# Designing a minibinder against a Peptoniphilus DUF3846 protein

The target is a DUF3846 domain-containing protein from Peptoniphilus, possibly a single domain of it: MKVLKVLEGGLLEIKNIPESLKASQEEVGGLIDIIEINDKIDLVVNDEFLLNGSEPTLFLNNNLIVCGDCFFMNQNGDLTEEQINYLFRKMRRLKNGILVWIGNV

The starting design is an 86-residue minibinder: SDLEILLESFLENFAKKVAEKKGEDYEDVLDELMEEYEEAVEEAESNRELIELVREMAENHLPLSPREKLQFDILIENDGEFEPVQ

Co-folded model of the target and the binder:
């Protein structure tokens, strides 16, 4: 499945990963948690970021800070080009590289 | 502005916390917070000053959580400046 990965330093990577729990855990480096962005898009995050010393990567406007690698996924299949463009429009980059979600949640 | 969108979203969620903790009506709490916010927007001469005023007004209503404090620290460290991801 095609996903949009967020890496440390605010880097964004479009990549394909296997459609499995194991692949998602490998991508974030541990156990996962899921944050619903909208009816079609989820954000997959590392549930254990405090234990692994990860740095902040994505600031959500609902008082949530994501640390370490995370990725956006379509709830059903691949992220479409339209969904990727939507995600780019709803994010900003702080001068230190941290991404900020400015969309409605 | 992008900063104002973020701060207003914070206050909407914070008003829920204040209303729950103090047993107050959400709409009344939100109206009060937004009135104070509008005054802060008029007074602030910079993004950094706006962030500091909003943090101060929020703390006057309810102590900030560690995550909320970190969010304000991150915004202040970055002068409330945003760039497109492109």

The site combines hydrophobic strand residues of the target, including Phe59, Ile65, Leu94 and Val100, with an asparagine loop at Asn61 to Asn63 and the basic side chains of Arg92, Arg93 and Lys95. The binder meets it with helix 1, helix 4 and a C-terminal loop.

Every structure and outcome here is computed, with no laboratory measurement behind it. Each round mutates the parent sequence, the best design up to that point.

## The C-terminal loop and helix 4

Round 1 makes P84E in the binder's loop, where Pro84 only grazes the target's Arg92. Relative to the parent sequence, the predicted association is essentially unaltered. Glu84 packs against Arg92 but forms no salt bridge, which may explain why the complementary charge brings no gain. Pro84 stays.

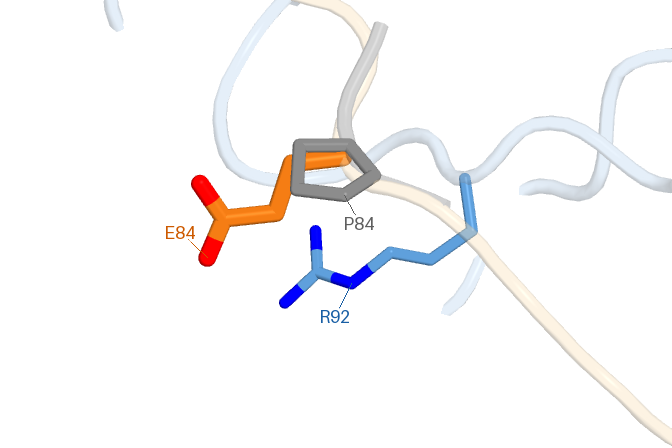
P84E beside the target's Arg92, with the old side chain gray, the new one orange and target residues blue. Each close-up shows one of several predicted models, with close polar atoms joined by dashes; the description keeps to bonds found in a majority of the models.

In round 2, E68M replaces a helix 4 glutamate that lightly brushes the target's Asn63. When methionine goes in, predicted affinity holds. Met68 has no stable contact with the target, so the position seems to contribute little in this parent sequence, which is kept.

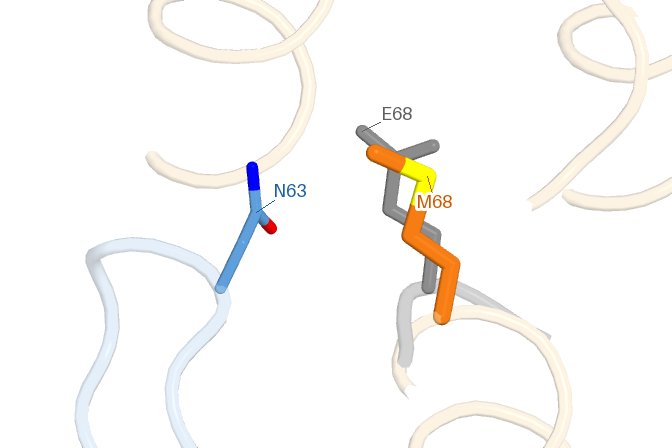
E68M with the target's Asn63.

Round 3 tests F82H. The binder's Phe82 rests on the target's Arg92, Leu94 and Val100. With histidine, modelled binding comes out weaker than for the parent sequence, and the mutation is dropped. The complex can no longer be placed with confidence, so no new contacts can be described. A polar imidazole probably makes a poor cover for this largely hydrophobic patch.

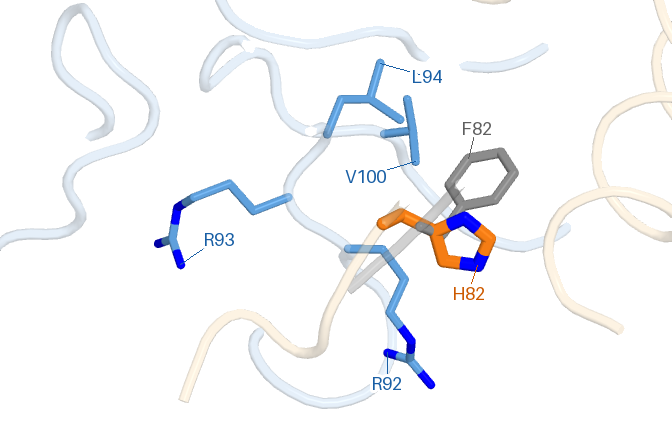
F82H with the target's Arg92, Arg93, Leu94 and Val100.

Round 4 introduces I74V in helix 4, where Ile74 lies against the target's Phe59 and Ile98. Predicted affinity stays about level. Valine reaches both partners, suggesting that the extra carbon is dispensable, while the binder's Arg67 gains a hydrogen bond to the target's Asn63 backbone and contact with Ile65. Ile74 is retained.

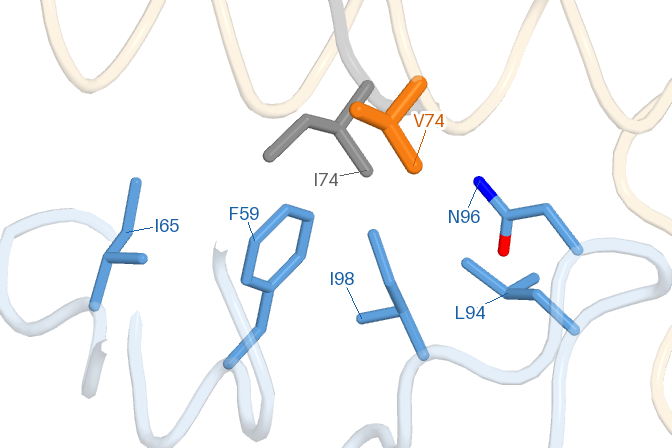
I74V with the target's Phe59, Ile65, Leu94, Asn96 and Ile98.

## Helix 1 and the flanks of the site

Round 5 makes F10N in helix 1, whose Phe10 sits against the target's Asn63. The F10N variant shows better predicted binding and becomes the parent sequence. Asn10 packs on the target's Asn62 and hydrogen bonds to its backbone, which a phenyl ring cannot do.

The helix also changes partners. Leu6 loses its packing on the target's Asn61, and Ser9 its hydrogen bond to that residue. In exchange, Ile5 meets the target's Ile102, Ser9 meets Gly103, and Glu12 hydrogen bonds to Asn104. The gain may reflect both the better polar match and this reseating.

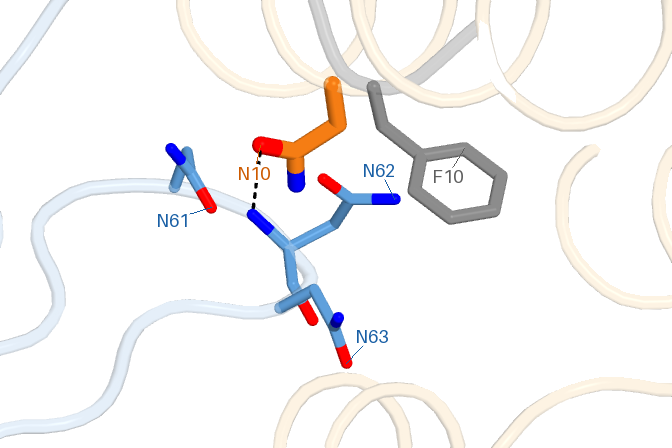
F10N with the target's Asn61, Asn62 and Asn63.

Round 6 tries V85I in the binder's loop, where Val85 nestles among the target's Leu12, Phe88, Met91, Arg92 and Arg93. The mutation leaves the modelled association much as it is in the parent sequence. Isoleucine keeps the same partners, although the binder's Glu68 loses contact with the target's Asn63. The pocket appears to accept either branched side chain, and valine stays.

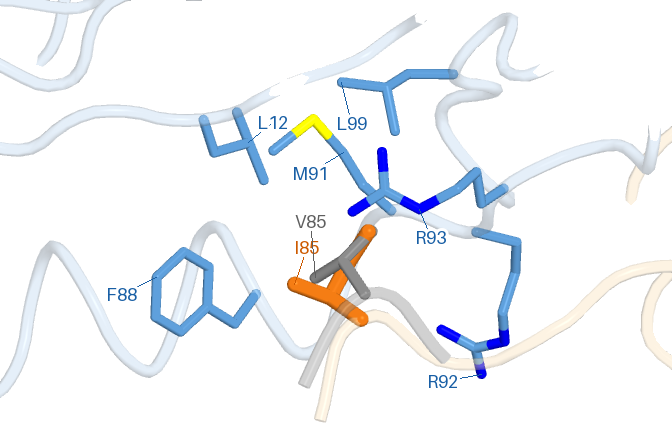
V85I with the target's Leu12, Phe88, Met91, Arg92, Arg93 and Leu99.

In round 7, E81Y replaces a loop glutamate that skims the target's Arg93, Leu94 and Lys95. Once tyrosine is in place, predicted affinity falls. Tyr81 packs on Lys95, but the binder's Val85 loses contact with Arg93, and its Ser65 and Glu68 lose theirs with the target's Asn63. A bulky ring may disturb the loop, and removing an acid from a basic neighbourhood may also cost something. Glu81 is kept.

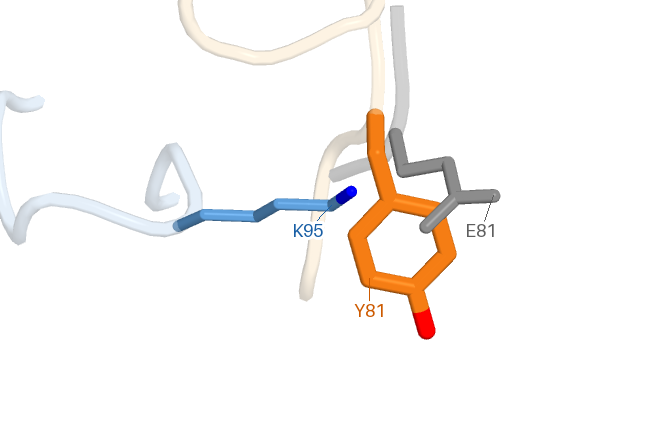
E81Y with the target's Lys95.

Round 8 makes N78F at the end of helix 4. Asn78 touches the target's Leu94 and Lys95 and hydrogen bonds to the backbone of Lys95 and Asn96. With phenylalanine, binding is expected to be weaker than for the parent sequence, so Asn78 stays. The ring lies on Lys95 and Asn96, and the binder's Glu81 gains a salt bridge to Lys95. Neither apparently repays the lost backbone hydrogen bonds.

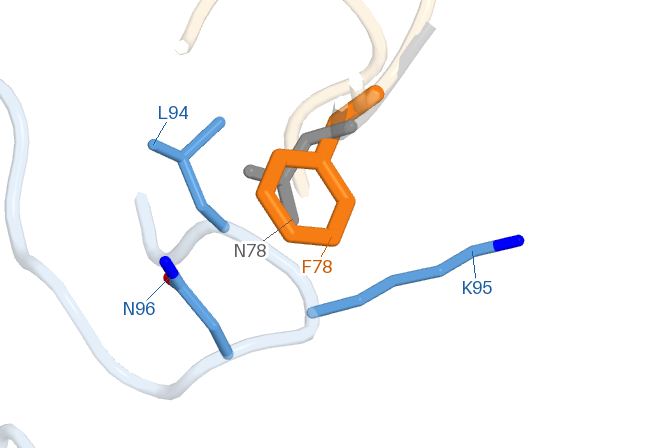
N78F with the target's Leu94, Lys95 and Asn96.

## Helix 4 beside the asparagine loop

Round 9 introduces R67Q, at a binder arginine that leans on the target's Ile65. Predicted affinity goes up, and this variant becomes the parent sequence. Gln67 keeps the Ile65 contact and adds one with the target's Asn63. A shorter, neutral amide plausibly fits this junction of polar and hydrophobic surface better than a long, charged side chain.

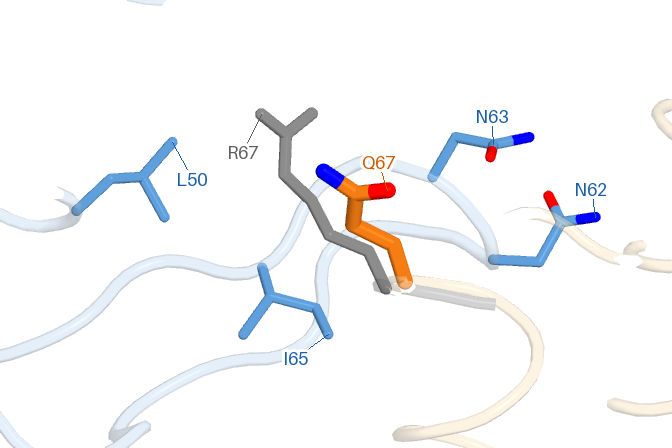
R67Q with the target's Leu50, Asn62, Asn63 and Ile65.

Round 10 tests K69R, at a binder lysine with no lasting target contact. The K69R variant shows essentially unchanged predicted binding. Arginine likewise stays clear of the target, as might be expected of a charge-preserving swap outside the interface. Lys69 remains.

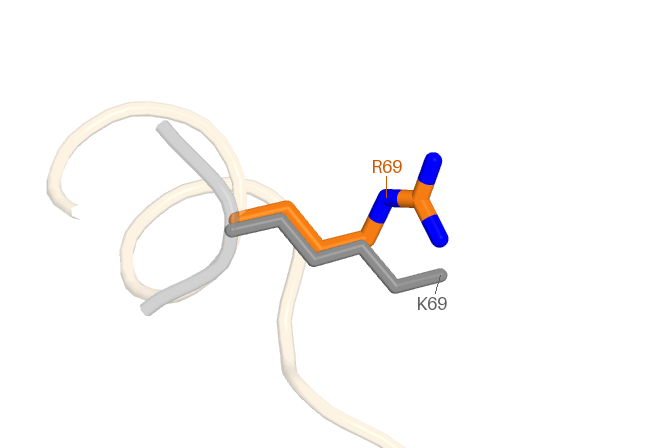
K69R, with no target residue near enough to be drawn.

Round 11 makes E68D. In the current parent sequence, Glu68 packs on and hydrogen bonds to the target's Asn62 and Asn63, and also joins Asn62 backbone to backbone. Relative to that parent, the mutation weakens the predicted association and is discarded.

Asp68 keeps only a hydrogen bond to Asn63. The binder's Ser65 loses its bond to that residue, and Gln67 loses both its contacts. Aspartate is probably too short to sustain the network. Methionine was tolerated in round 2, when Glu68 was hardly engaged, so the importance of a position seems to depend on the surrounding sequence.

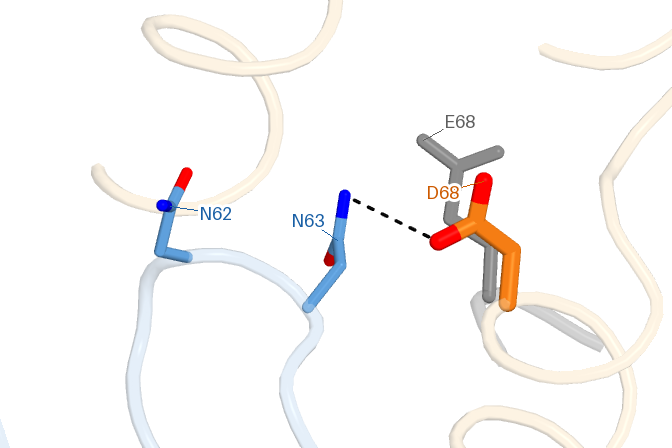
E68D with the target's Asn62 and Asn63.

## The hydrophobic face and its rim

In round 12, L6A shortens the helix 1 leucine that covers the target's Val100. With alanine in the binder, computed affinity drops, and Leu6 is retained. Ala6 only grazes the target's Ile102. The binder's Asn13 picks up the target's Asn61 and Asn62, and Gln71 reaches Ile65, but Asn10 loses its packing on Asn62, and Ser65 and Gln67 part from Asn63. A methyl group seems too small to cover Val100 and steady the helix.

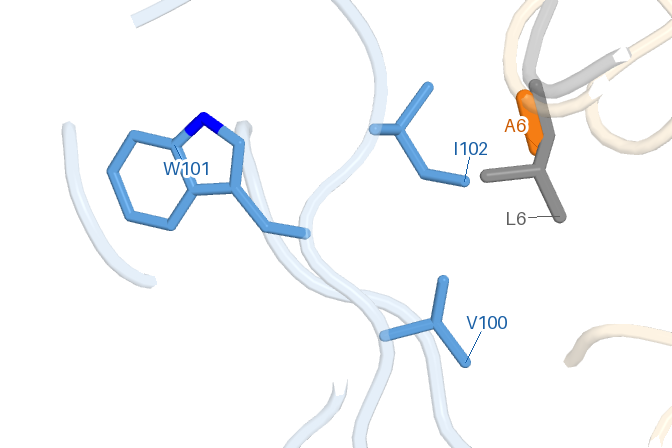
L6A with the target's Val100, Trp101 and Ile102.

Round 13 combines D2N, Q71E, I74V and P84K. In the parent sequence, Asp2 forms a salt bridge with the target's Arg92, Gln71 contacts Phe59 and Asn62, Ile74 contacts Phe59 and Ile98, and Pro84 brushes Arg92 and Arg93. Together, the mutations give weaker modelled binding, and none is kept.

Asn2 still touches Arg92 but without the salt bridge, Glu71 and Val74 retain only Phe59, and Lys84 grazes Arg92. The binder's Ser65, Gln67 and Glu68 each lose an interaction with the asparagine loop. Less favorable charge near Arg92 and thinner packing are both plausible causes. I74V alone was neutral in an earlier parent, and no single mutation can be blamed.

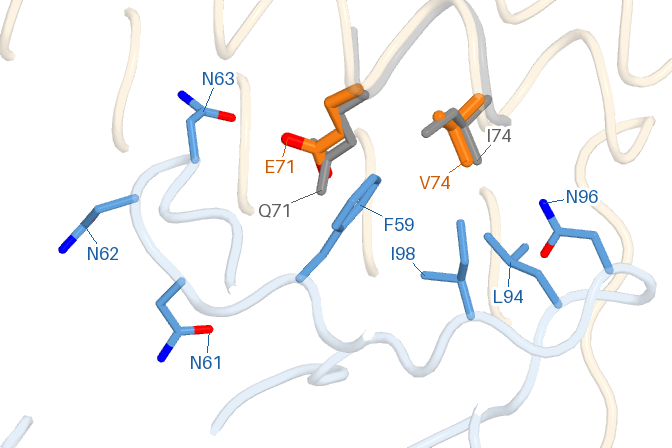
I74V and Q71E with the target's Phe59, Asn61, Asn62, Asn63, Leu94, Asn96 and Ile98.

Round 14 makes Q86N at the binder's terminal residue, which touches the target's Phe88. The prediction registers no real change in affinity. Asn86 preserves the contact, suggesting that the length of this amide matters little, and Gln86 stays.

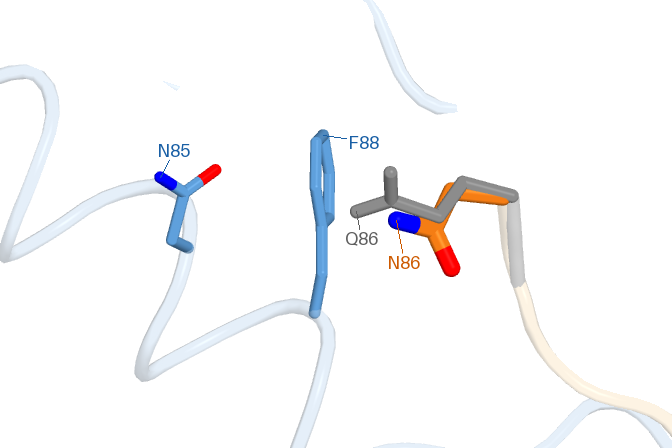
Q86N with the target's Asn85 and Phe88.

Round 15 tries L70Y in helix 4, where Leu70 rests on the target's Ile65. The L70Y variant is predicted to bind about as well as the parent sequence, which stands. Tyrosine spreads across the target's Pro56, Phe59 and Ile65, but the binder's Ile74 loses Ile98, and Val85 loses a backbone hydrogen bond to Arg93. These gains and losses may cancel.

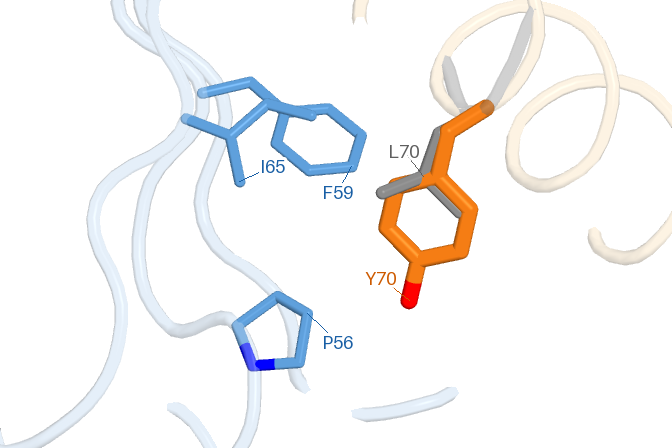
L70Y with the target's Pro56, Phe59 and Ile65.

Round 16 combines I5E, L6V, D79E and F82L. Beforehand, Ile5 touches the target's Ile102, Leu6 covers Val100, Asp79 forms a salt bridge with Lys95, and Phe82 lies on Arg92, Leu94, Val100 and Ile102. Relative to the parent sequence, the set strengthens the predicted association, and all four mutations are carried forward.

Glu5 contacts Ile102 and Gly103, Val6 still covers Val100, Glu79 has no stable partner, and Leu82 keeps all of phenylalanine's partners except Ile102. The binder's Gln71 gains contact with the target's Ile65 and hydrogen bonds to the backbone of Asn61 and Asn62, while Ser65, Gln67 and Glu68 each give up an interaction with that loop. Smaller side chains that remain hydrophobic may let the binder settle more closely, but the credit cannot be divided among the mutations.

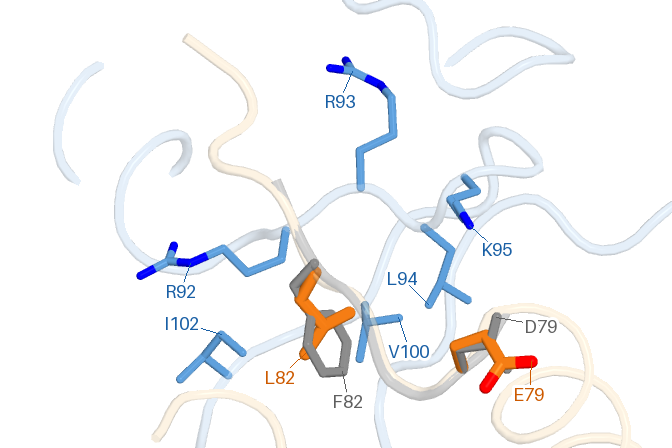
F82L and D79E with the target's Arg92, Arg93, Leu94, Lys95, Val100 and Ile102.

## What the target asks of a binder

The best design carries I5E, L6V, F10N, R67Q, D79E and F82L. It is predicted to bind far better than the starting design, and its interface is modelled with confidence.

Its sequence is: SDLEEVLESNLENFAKKVAEKKGEDYEDVLDELMEEYEEAVEEAESNRELIELVREMAENHLPLSPQEKLQFDILIENEGELEPVQ

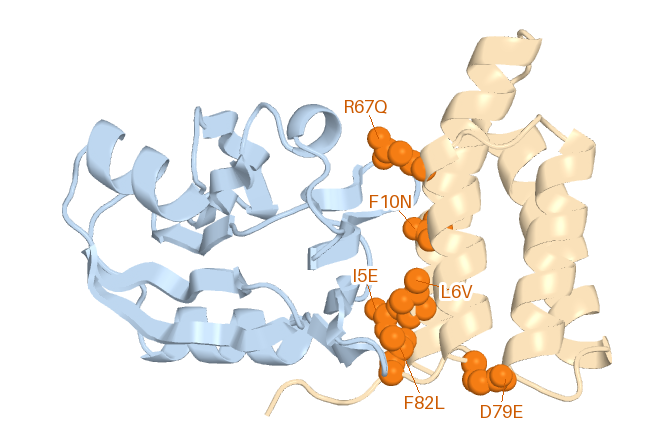
The whole final complex, with the target pale blue, the binder pale orange and side chains that differ from the start as orange spheres.

The predictions favor hydrophobic cover for the target's strands. Binder positions 6 and 82 share Val100 and accommodate valine or leucine at 6 and leucine or phenylalanine at 82, whereas alanine at 6 and histidine at 82 fare worse. Position 74, against Phe59, and position 85, in the pocket by Phe88 and Met91, accept valine or isoleucine. Leucine suffices at 70, over Ile65.

Where the target exposes loop backbone, the predictions favor polar side chains of suitable reach. The binder's Asn10, Gln67, Glu68 and Gln71 serve the stretch from Asn61 to Ile65, and Asn78 serves Lys95 and Asn96. The best design also retains the salt bridge from Asp2 to the target's Arg92 and a backbone pairing between Glu83 and the target's Arg93, although neither is tested alone.

The modelled results argue against the aromatic rings tried at binder positions 10, 78 and 81, against arginine at 67, and against shortening Glu68 once it engages the asparagine loop. The substitutions tested singly at 69, 84 and 86 offer no predicted gain.